# A minibinder against a Uma2 family endonuclease

The starting design is a 68-residue minibinder that lays a strand and a helix against a Uma2 family endonuclease from Actinomycetes. All structures and binding effects described here are computed, not measured.

Target sequence: MPVDKVLLVMEVTSSGADRDRKSKRYCYARGGVPLYLLIDRELEAVTLLGEPGGHADLIDYRQEIRVPFGKSLDLPEPFALTLETAEFK

Starting design: QLPIAEVPLPPDYDPADSALRLVKLAALVRARFNRLVRDSVRDGDGTYVFALDADRPGVIEAYRLVRR

Predicted structure:
Amino acid sequence: MPVDKVLLVMEVTSSGADRDRKSKRYCYARGGVPLYLLIDRELEAVTLLGEPGGHADLIDYRQEIRVPFGKSLDLPEPFALTLETAEFK
Amino acid sequence: QLPIAEVPLPPDYDPADSALRLVKLAALVRARFNRLVRDSVRDGDGTYVFALDADRPGVIEAYRLVRR
Repeated sequence: MPVDKVLLVMEVTSSGADRDRKSKRYCYARGGVPLYLLIDRELEAVTLLGEPGGHADLIDYRQEIRVPFGKSLDLPEPFALTLETAEFK
Repeated sequence: QLPIAEVPLPPDYDPADSALRLVKLAALVRARFNRLVRDSVRDGDGTYVFALDADRPGVIEAYRLVRR
């Protein structure tokens, strides 16, 4: 799948989430994926990462929002909606 | 790979003018996207990709990449 068509990647993980918090975060930012949504059942939190950018080894997401399960999370355009997270537990 | 779900964008979605137009129609997409995410989380661990359809620019397609 061409990366330039991807709007959001969501990872759902119950264990071993360090890969999703670090390695995949870097890979998706390097790939220019606009939004990375991590459903982290180890931390019981949802993390939304946006605005990928930077050069080479400095590539990362420049926006990060994290809410614990049970709190709502606002997604930006084109979704422009509030995500309910209480049922993710 | 076939998509597990399709989510239509608001009819007036325009990347160049998105700030002015998407607010009105976001509510129409909201319940469907929320249900899709909730159902995906209930289906188990994995990677889910939401992408624009190259042939249908008004549709977001969701794909599940299965973890083994």

The binder's second strand pairs with the target backbone between Lys5 and Val12. From the binder's helix, Phe33, Val37 and Val41 cover a nonpolar target surface that includes Met10, Leu81, Leu83 and Phe88. Binder Asn34 hydrogen-bonds to the backbone of target Thr82 and Glu84, while binder Arg38 and Arg42 form salt bridges with target Glu87.

Each candidate is made from, and compared with, the best design so far, called the working design. Replacements always refer to the binder.

## Val23Glu, Ala26Val, Val41Asp and Val49Tyr

Predicted affinity falls. Val41 rests against target Val12, Ile39 and Phe88, whereas Asp41 finds no lasting partner, plausibly because a carboxylate suits this nonpolar patch poorly. Tyr49 trades target Val6 for Val9, Val26 reaches target Leu81, and the pose shifts, so the blame cannot be assigned to one replacement.

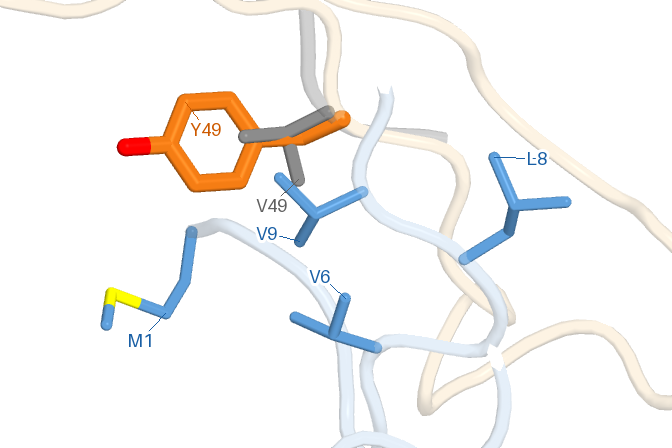
Val49Tyr, with the old side chain in gray, the new one in orange, and target Met1, Val6, Leu8 and Val9 in blue. In every panel, a dashed line is a polar contact in that particular model; some don't hold up in repeat predictions, and the text doesn't count them.

## Ala51Tyr

This candidate is predicted to bind far worse. Ala51 sits in the pairing strand against target Met1, and with tyrosine there, no reliable bound arrangement emerges. The ring may be too large for the space beside the paired backbones.

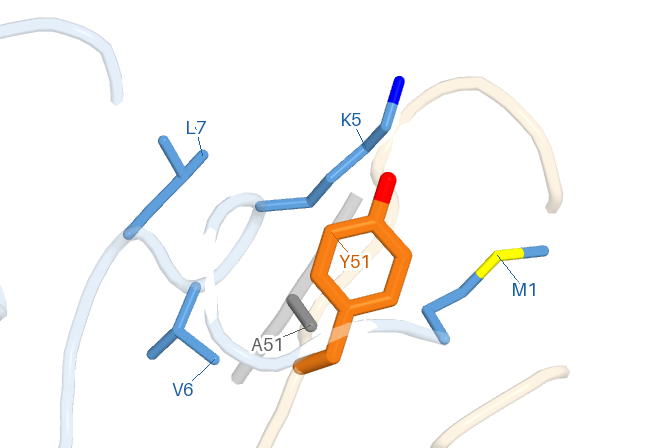
Ala51Tyr beside target Met1, Lys5, Val6 and Leu7.

## Phe33Tyr, Arg38Asn, Thr47Arg and Arg67Tyr

Computed binding drops sharply, and the binder cannot be placed with confidence. In the working design, Phe33 lies among target Leu75, Phe79 and Leu81, Arg38 pairs with target Glu87, and Thr47 hydrogen-bonds to target Glu11. Burying a hydroxyl or losing those polar contacts could each be costly.

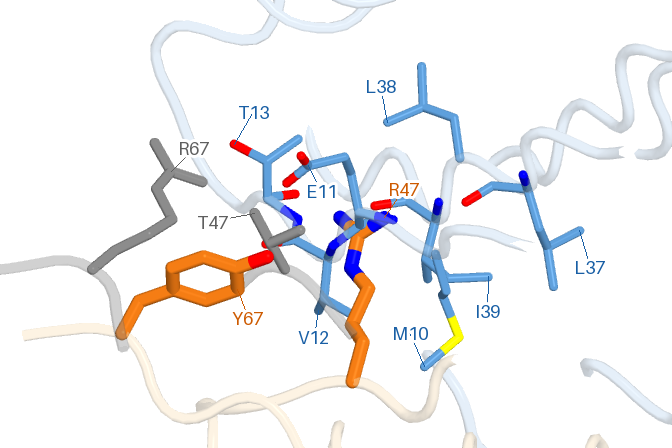
Thr47Arg and Arg67Tyr overlaid on the earlier pose, with target Met10 to Thr13 and Leu37 to Ile39.

## Arg30Met, Val37Met, Gly44Asp and Tyr63Phe

Predicted affinity falls steeply, leaving no dependable pose. Val37 ordinarily fits against target Met10, Leu83 and Phe88. A longer methionine might crowd that site, or losing Gly44 might strain the binder's loop, but the effects cannot be separated.

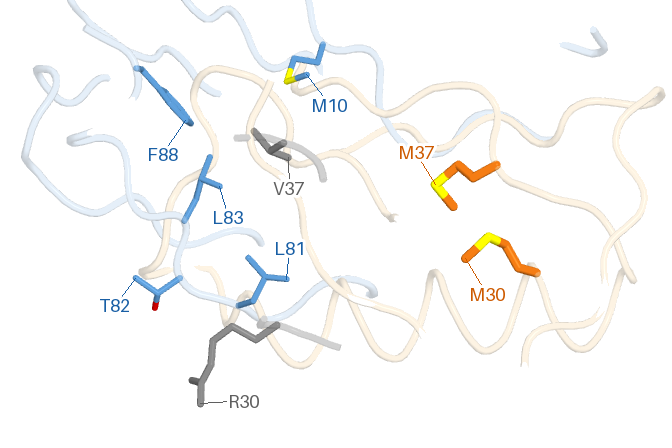
Arg30Met and Val37Met overlaid on the earlier pose, near target Met10, Leu81, Leu83 and Phe88.

## Leu22Pro, Val37Leu and Ser40Gly

Computed binding is essentially unchanged. The new leucine keeps target Met10 and Leu83 and exchanges Phe88 for the target's own Leu37, suggesting some latitude for branched nonpolar side chains. Other contacts come and go, and the candidate is not carried forward.

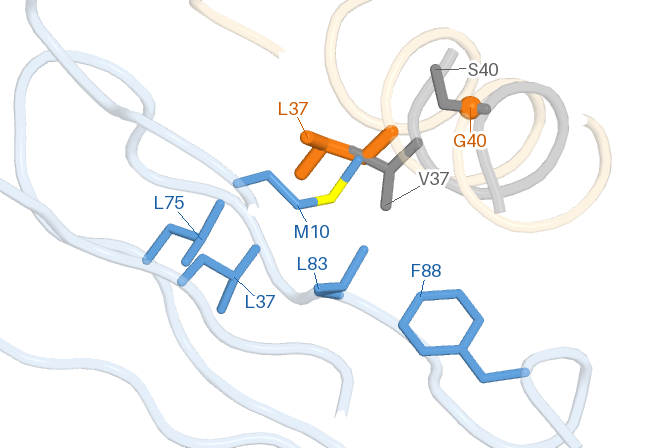
Val37Leu and Ser40Gly with target Met10, Leu37, Leu83 and Phe88.

## Tyr63Glu

The result is a large fall in predicted affinity. Tyr63, on the third strand, leans on target Met1, while the glutamate variant has no trustworthy pose. A carboxylate is probably a poor substitute for the ring's broad packing surface.

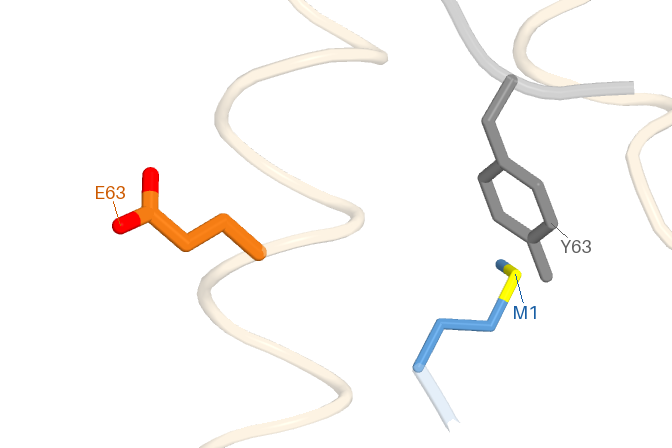
Tyr63Glu overlaid on the earlier pose, beside target Met1.

## Arg67Gln

The glutamine variant is predicted to bind much worse, and its placement is uncertain. Arg67 has no persistent target partner, so the contacts do not explain the loss.

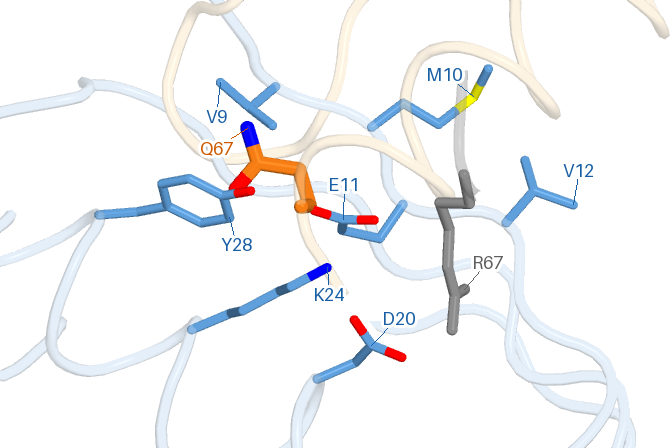
Arg67Gln overlaid on the earlier pose, with target Glu11, Asp20, Lys24 and Tyr28.

## Ser40Asn, Arg42Trp and Ile60Val

Computed binding goes down. Trp42 lies against target Glu87 and hydrogen-bonds to its backbone, but cannot keep arginine's salt bridge. The shorter Val60 retains target Leu7 and loses Phe79. Either loss could contribute.

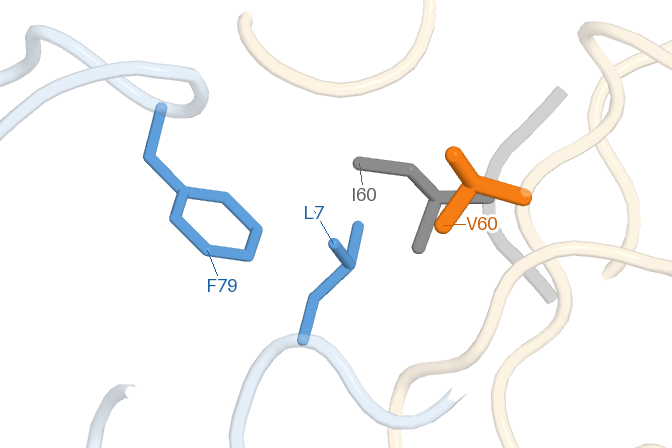
Ile60Val beside target Leu7 and Phe79.

## Gly44Val, Tyr48Val and Ile60Leu

Predicted affinity is far lower, with no well-defined complex. Tyr48 both pairs with the backbone of target Met10 and packs against that residue. Valine could leave a gap there, although the other replacements may also matter.

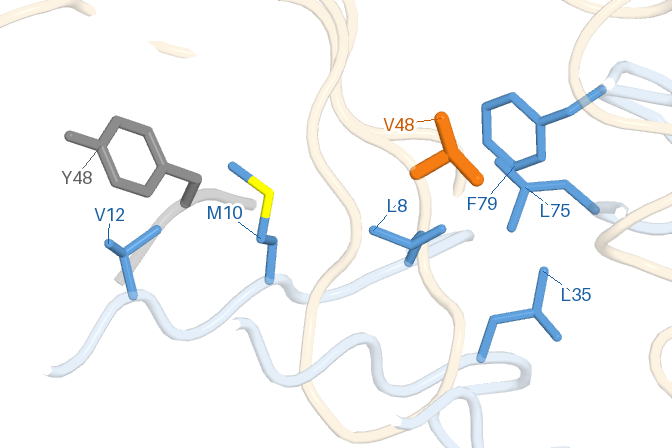
Tyr48Val overlaid on the earlier pose, near target Leu8, Met10 and Val12.

## Arg30Glu

Predicted affinity rises. Arg30, early in the helix, touches target Leu81. Glutamate preserves that contact, adds packing against target Thr82 and hydrogen-bonds to its backbone. A carboxylate can accept a bond from a backbone amide, which arginine's side chain cannot, and this probably underlies the gain. The candidate becomes the working design.

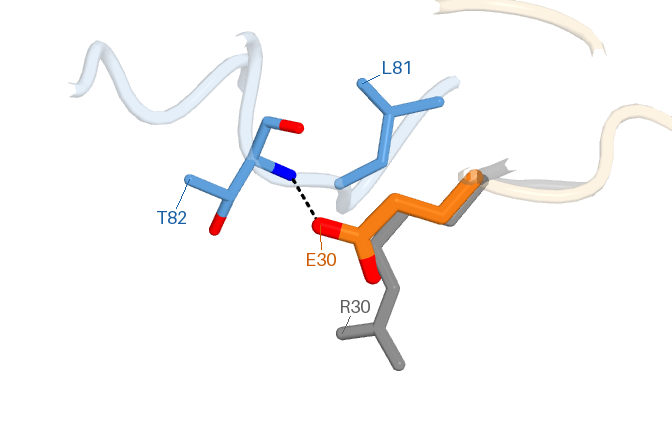
Arg30Glu beside target Leu81 and Thr82.

## Ala51Tyr with Glu30 present

Computed binding goes down sharply, as it does without Glu30. Ala51 now only grazes target Lys5, Val6 and Leu7, yet tyrosine again leaves the pose unresolved. A residue with little contact may still matter because it is small.

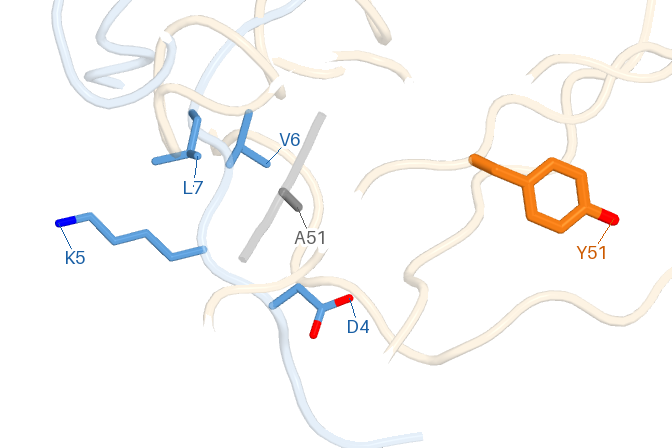
Ala51Tyr overlaid on the earlier pose, along target Asp4 to Leu7.

## Glu30Met

This candidate is predicted to bind worse. Methionine still lies against target Leu81 and Thr82 but lacks the hydrogen bond to the Thr82 backbone. With the packing partners unchanged, that bond is the likely source of glutamate's advantage, and Glu30 stays.

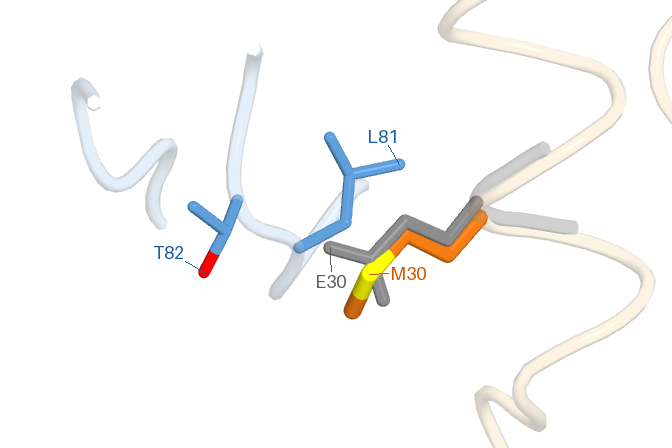
Glu30Met beside target Leu81 and Thr82.

## Ala5Leu, Glu30Arg, Val41Ile and Arg56Val

Predicted affinity falls a long way, and no convincing pose remains. Restoring Arg30 removes the carboxylate that bonds to target Thr82, which may explain part of the loss. Ile41 enlarges an interface side chain and the other replacements alter loop residues without stable target contacts, but their shares are unknown.

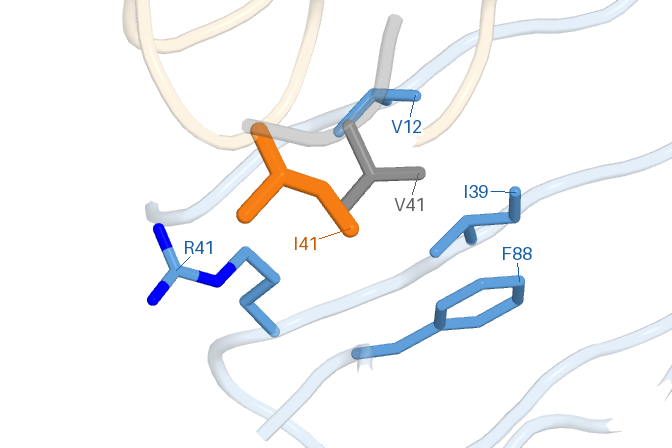
Val41Ile among target Val12, Ile39, Arg41 and Phe88.

## Val7Phe, Arg21Glu, Val41Ile and Asp53Ser

Computed binding goes up. Ser53 removes a negative charge near target Asp4, and close by, binder Leu52 gains a backbone hydrogen bond to that aspartate while binder Ala54 meets target Val3. Ile41 keeps target Ile39 and Phe88 and packs against Arg41 in place of Val12. Phe7 and Glu21 make no sustained contact.

Relief of charge repulsion is a reasonable explanation, though it is not tested alone. All four replacements enter the working design.

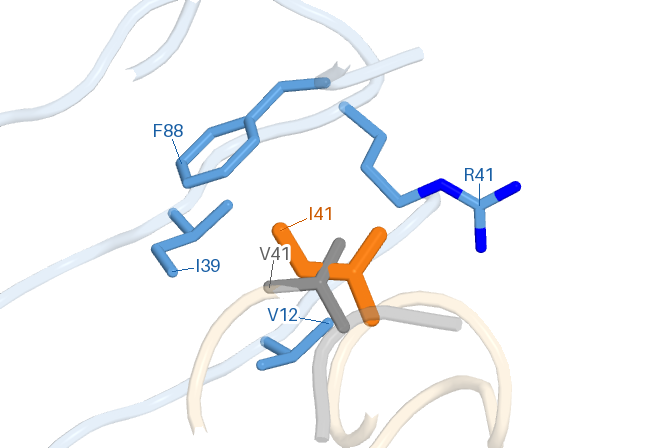
Val41Ile with target Val12, Ile39, Arg41 and Phe88.

## Leu9Lys, Phe33Met and Asp45Glu

The candidate is predicted to bind far worse. Met33 holds target Phe79 and Leu81 but loses the ring's reach to Leu75 and Leu83. Glu45 still hydrogen-bonds to target Ser14 but loses the bond to its backbone. Lys9, like leucine, touches target Pro78. Shape and length seem to matter at positions 33 and 45, even when nonpolar character or charge is conserved.

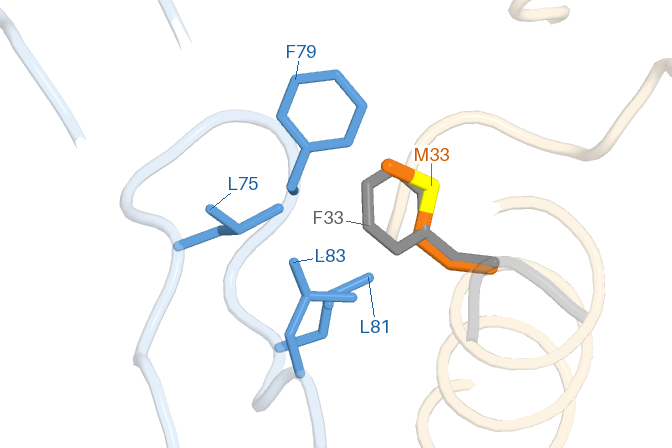
Phe33Met among target Leu75, Phe79, Leu81 and Leu83.

## Tyr13Glu, Ser40Asn, Val49Ile and Leu52Pro

Predicted affinity declines. Pro52 touches target Lys5 and Leu7 but gives up leucine's backbone hydrogen bonds to target Asp4 and Lys5. Proline has no amide hydrogen and probably frays this end of the pairing, where binder Ala51 and Ala54 also lose contacts. Ile49 keeps target Val6 but loses Met1, which may add to the cost.

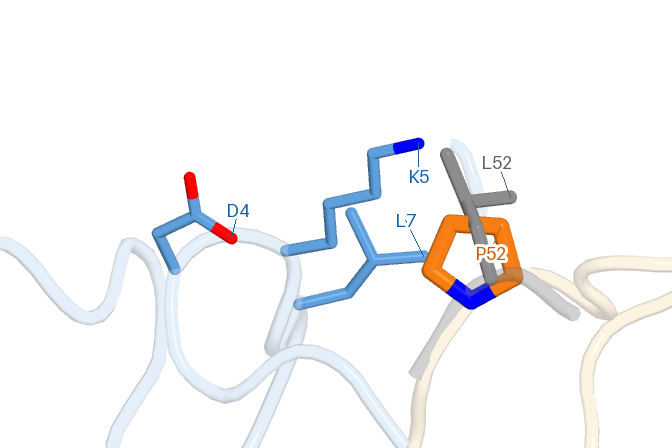
Leu52Pro beside target Asp4, Lys5 and Leu7.

## Leu25Glu, Ala27Pro and Arg38Leu

This combination is predicted to bind better. Leu38 exchanges arginine's salt bridge for packing against target Glu87 and Phe88. Exposed salt bridges compete with water, so nonpolar coverage may be worth more here. Glu25 and Pro27 have no regular target partners, but elsewhere binder Phe7 now meets target Val9 and Tyr28, and binder Pro8 meets target Gly31. The gain belongs to the set, which joins the working design.

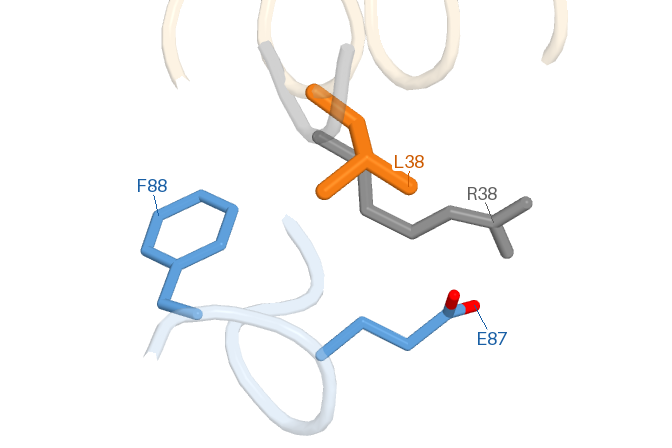
Arg38Leu beside target Glu87 and Phe88.

## Glu6Arg

Computed binding holds about level. Glu6 only brushes the target's amino terminus, and arginine settles against target Val3 without evident benefit. The working design keeps Glu6.

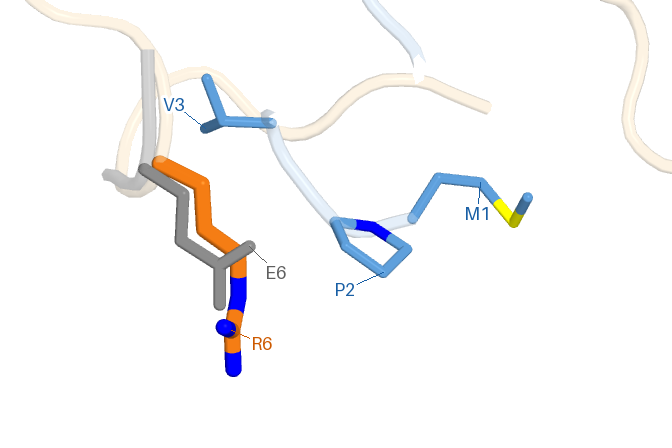
Glu6Arg near target Met1, Pro2 and Val3.

## The final design

The best design carries Val7Phe, Arg21Glu, Leu25Glu, Ala27Pro, Arg30Glu, Arg38Leu, Val41Ile and Asp53Ser. It is predicted to bind far better than the starting design, with a confidently modelled interface.

Final sequence: QLPIAEFPLPPDYDPADSALELVKEAPLVEARFNRLVLDSIRDGDGTYVFALSADRPGVIEAYRLVRR

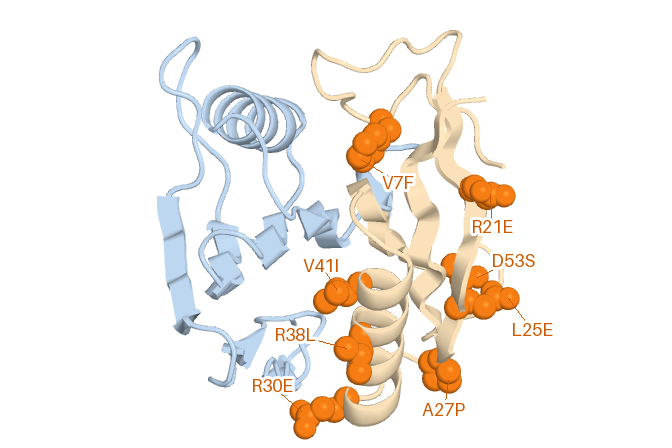
The final complex, with the target in pale blue, the binder in pale orange and side chains that differ from the start as orange spheres.

## What the target wants from a binder

The predictions favor an unbroken binder strand from Gly46 to Leu52, paired with the target backbone. Binder Tyr48 and Phe50 supply aromatic packing, alanine is preferred to tyrosine at 51, and Asp45 holds target Ser14. A neutral residue at binder position 53 appears to suit nearby target Asp4.

On the binder's helix, they favor a hydrogen-bond acceptor at 30, the only gain traced to a single replacement, alongside the retained Asn34. The nonpolar face is best modelled with phenylalanine at 33, valine or leucine at 37, leucine at 38 and isoleucine at 41, with Arg42 facing target Glu87.

Ala51Tyr, Tyr63Glu, Arg67Gln and Glu30Met each lower predicted affinity alone. Grouped replacements argue more tentatively against a negative charge at binder position 41, proline at 52, and removing the rings at 33 or 48.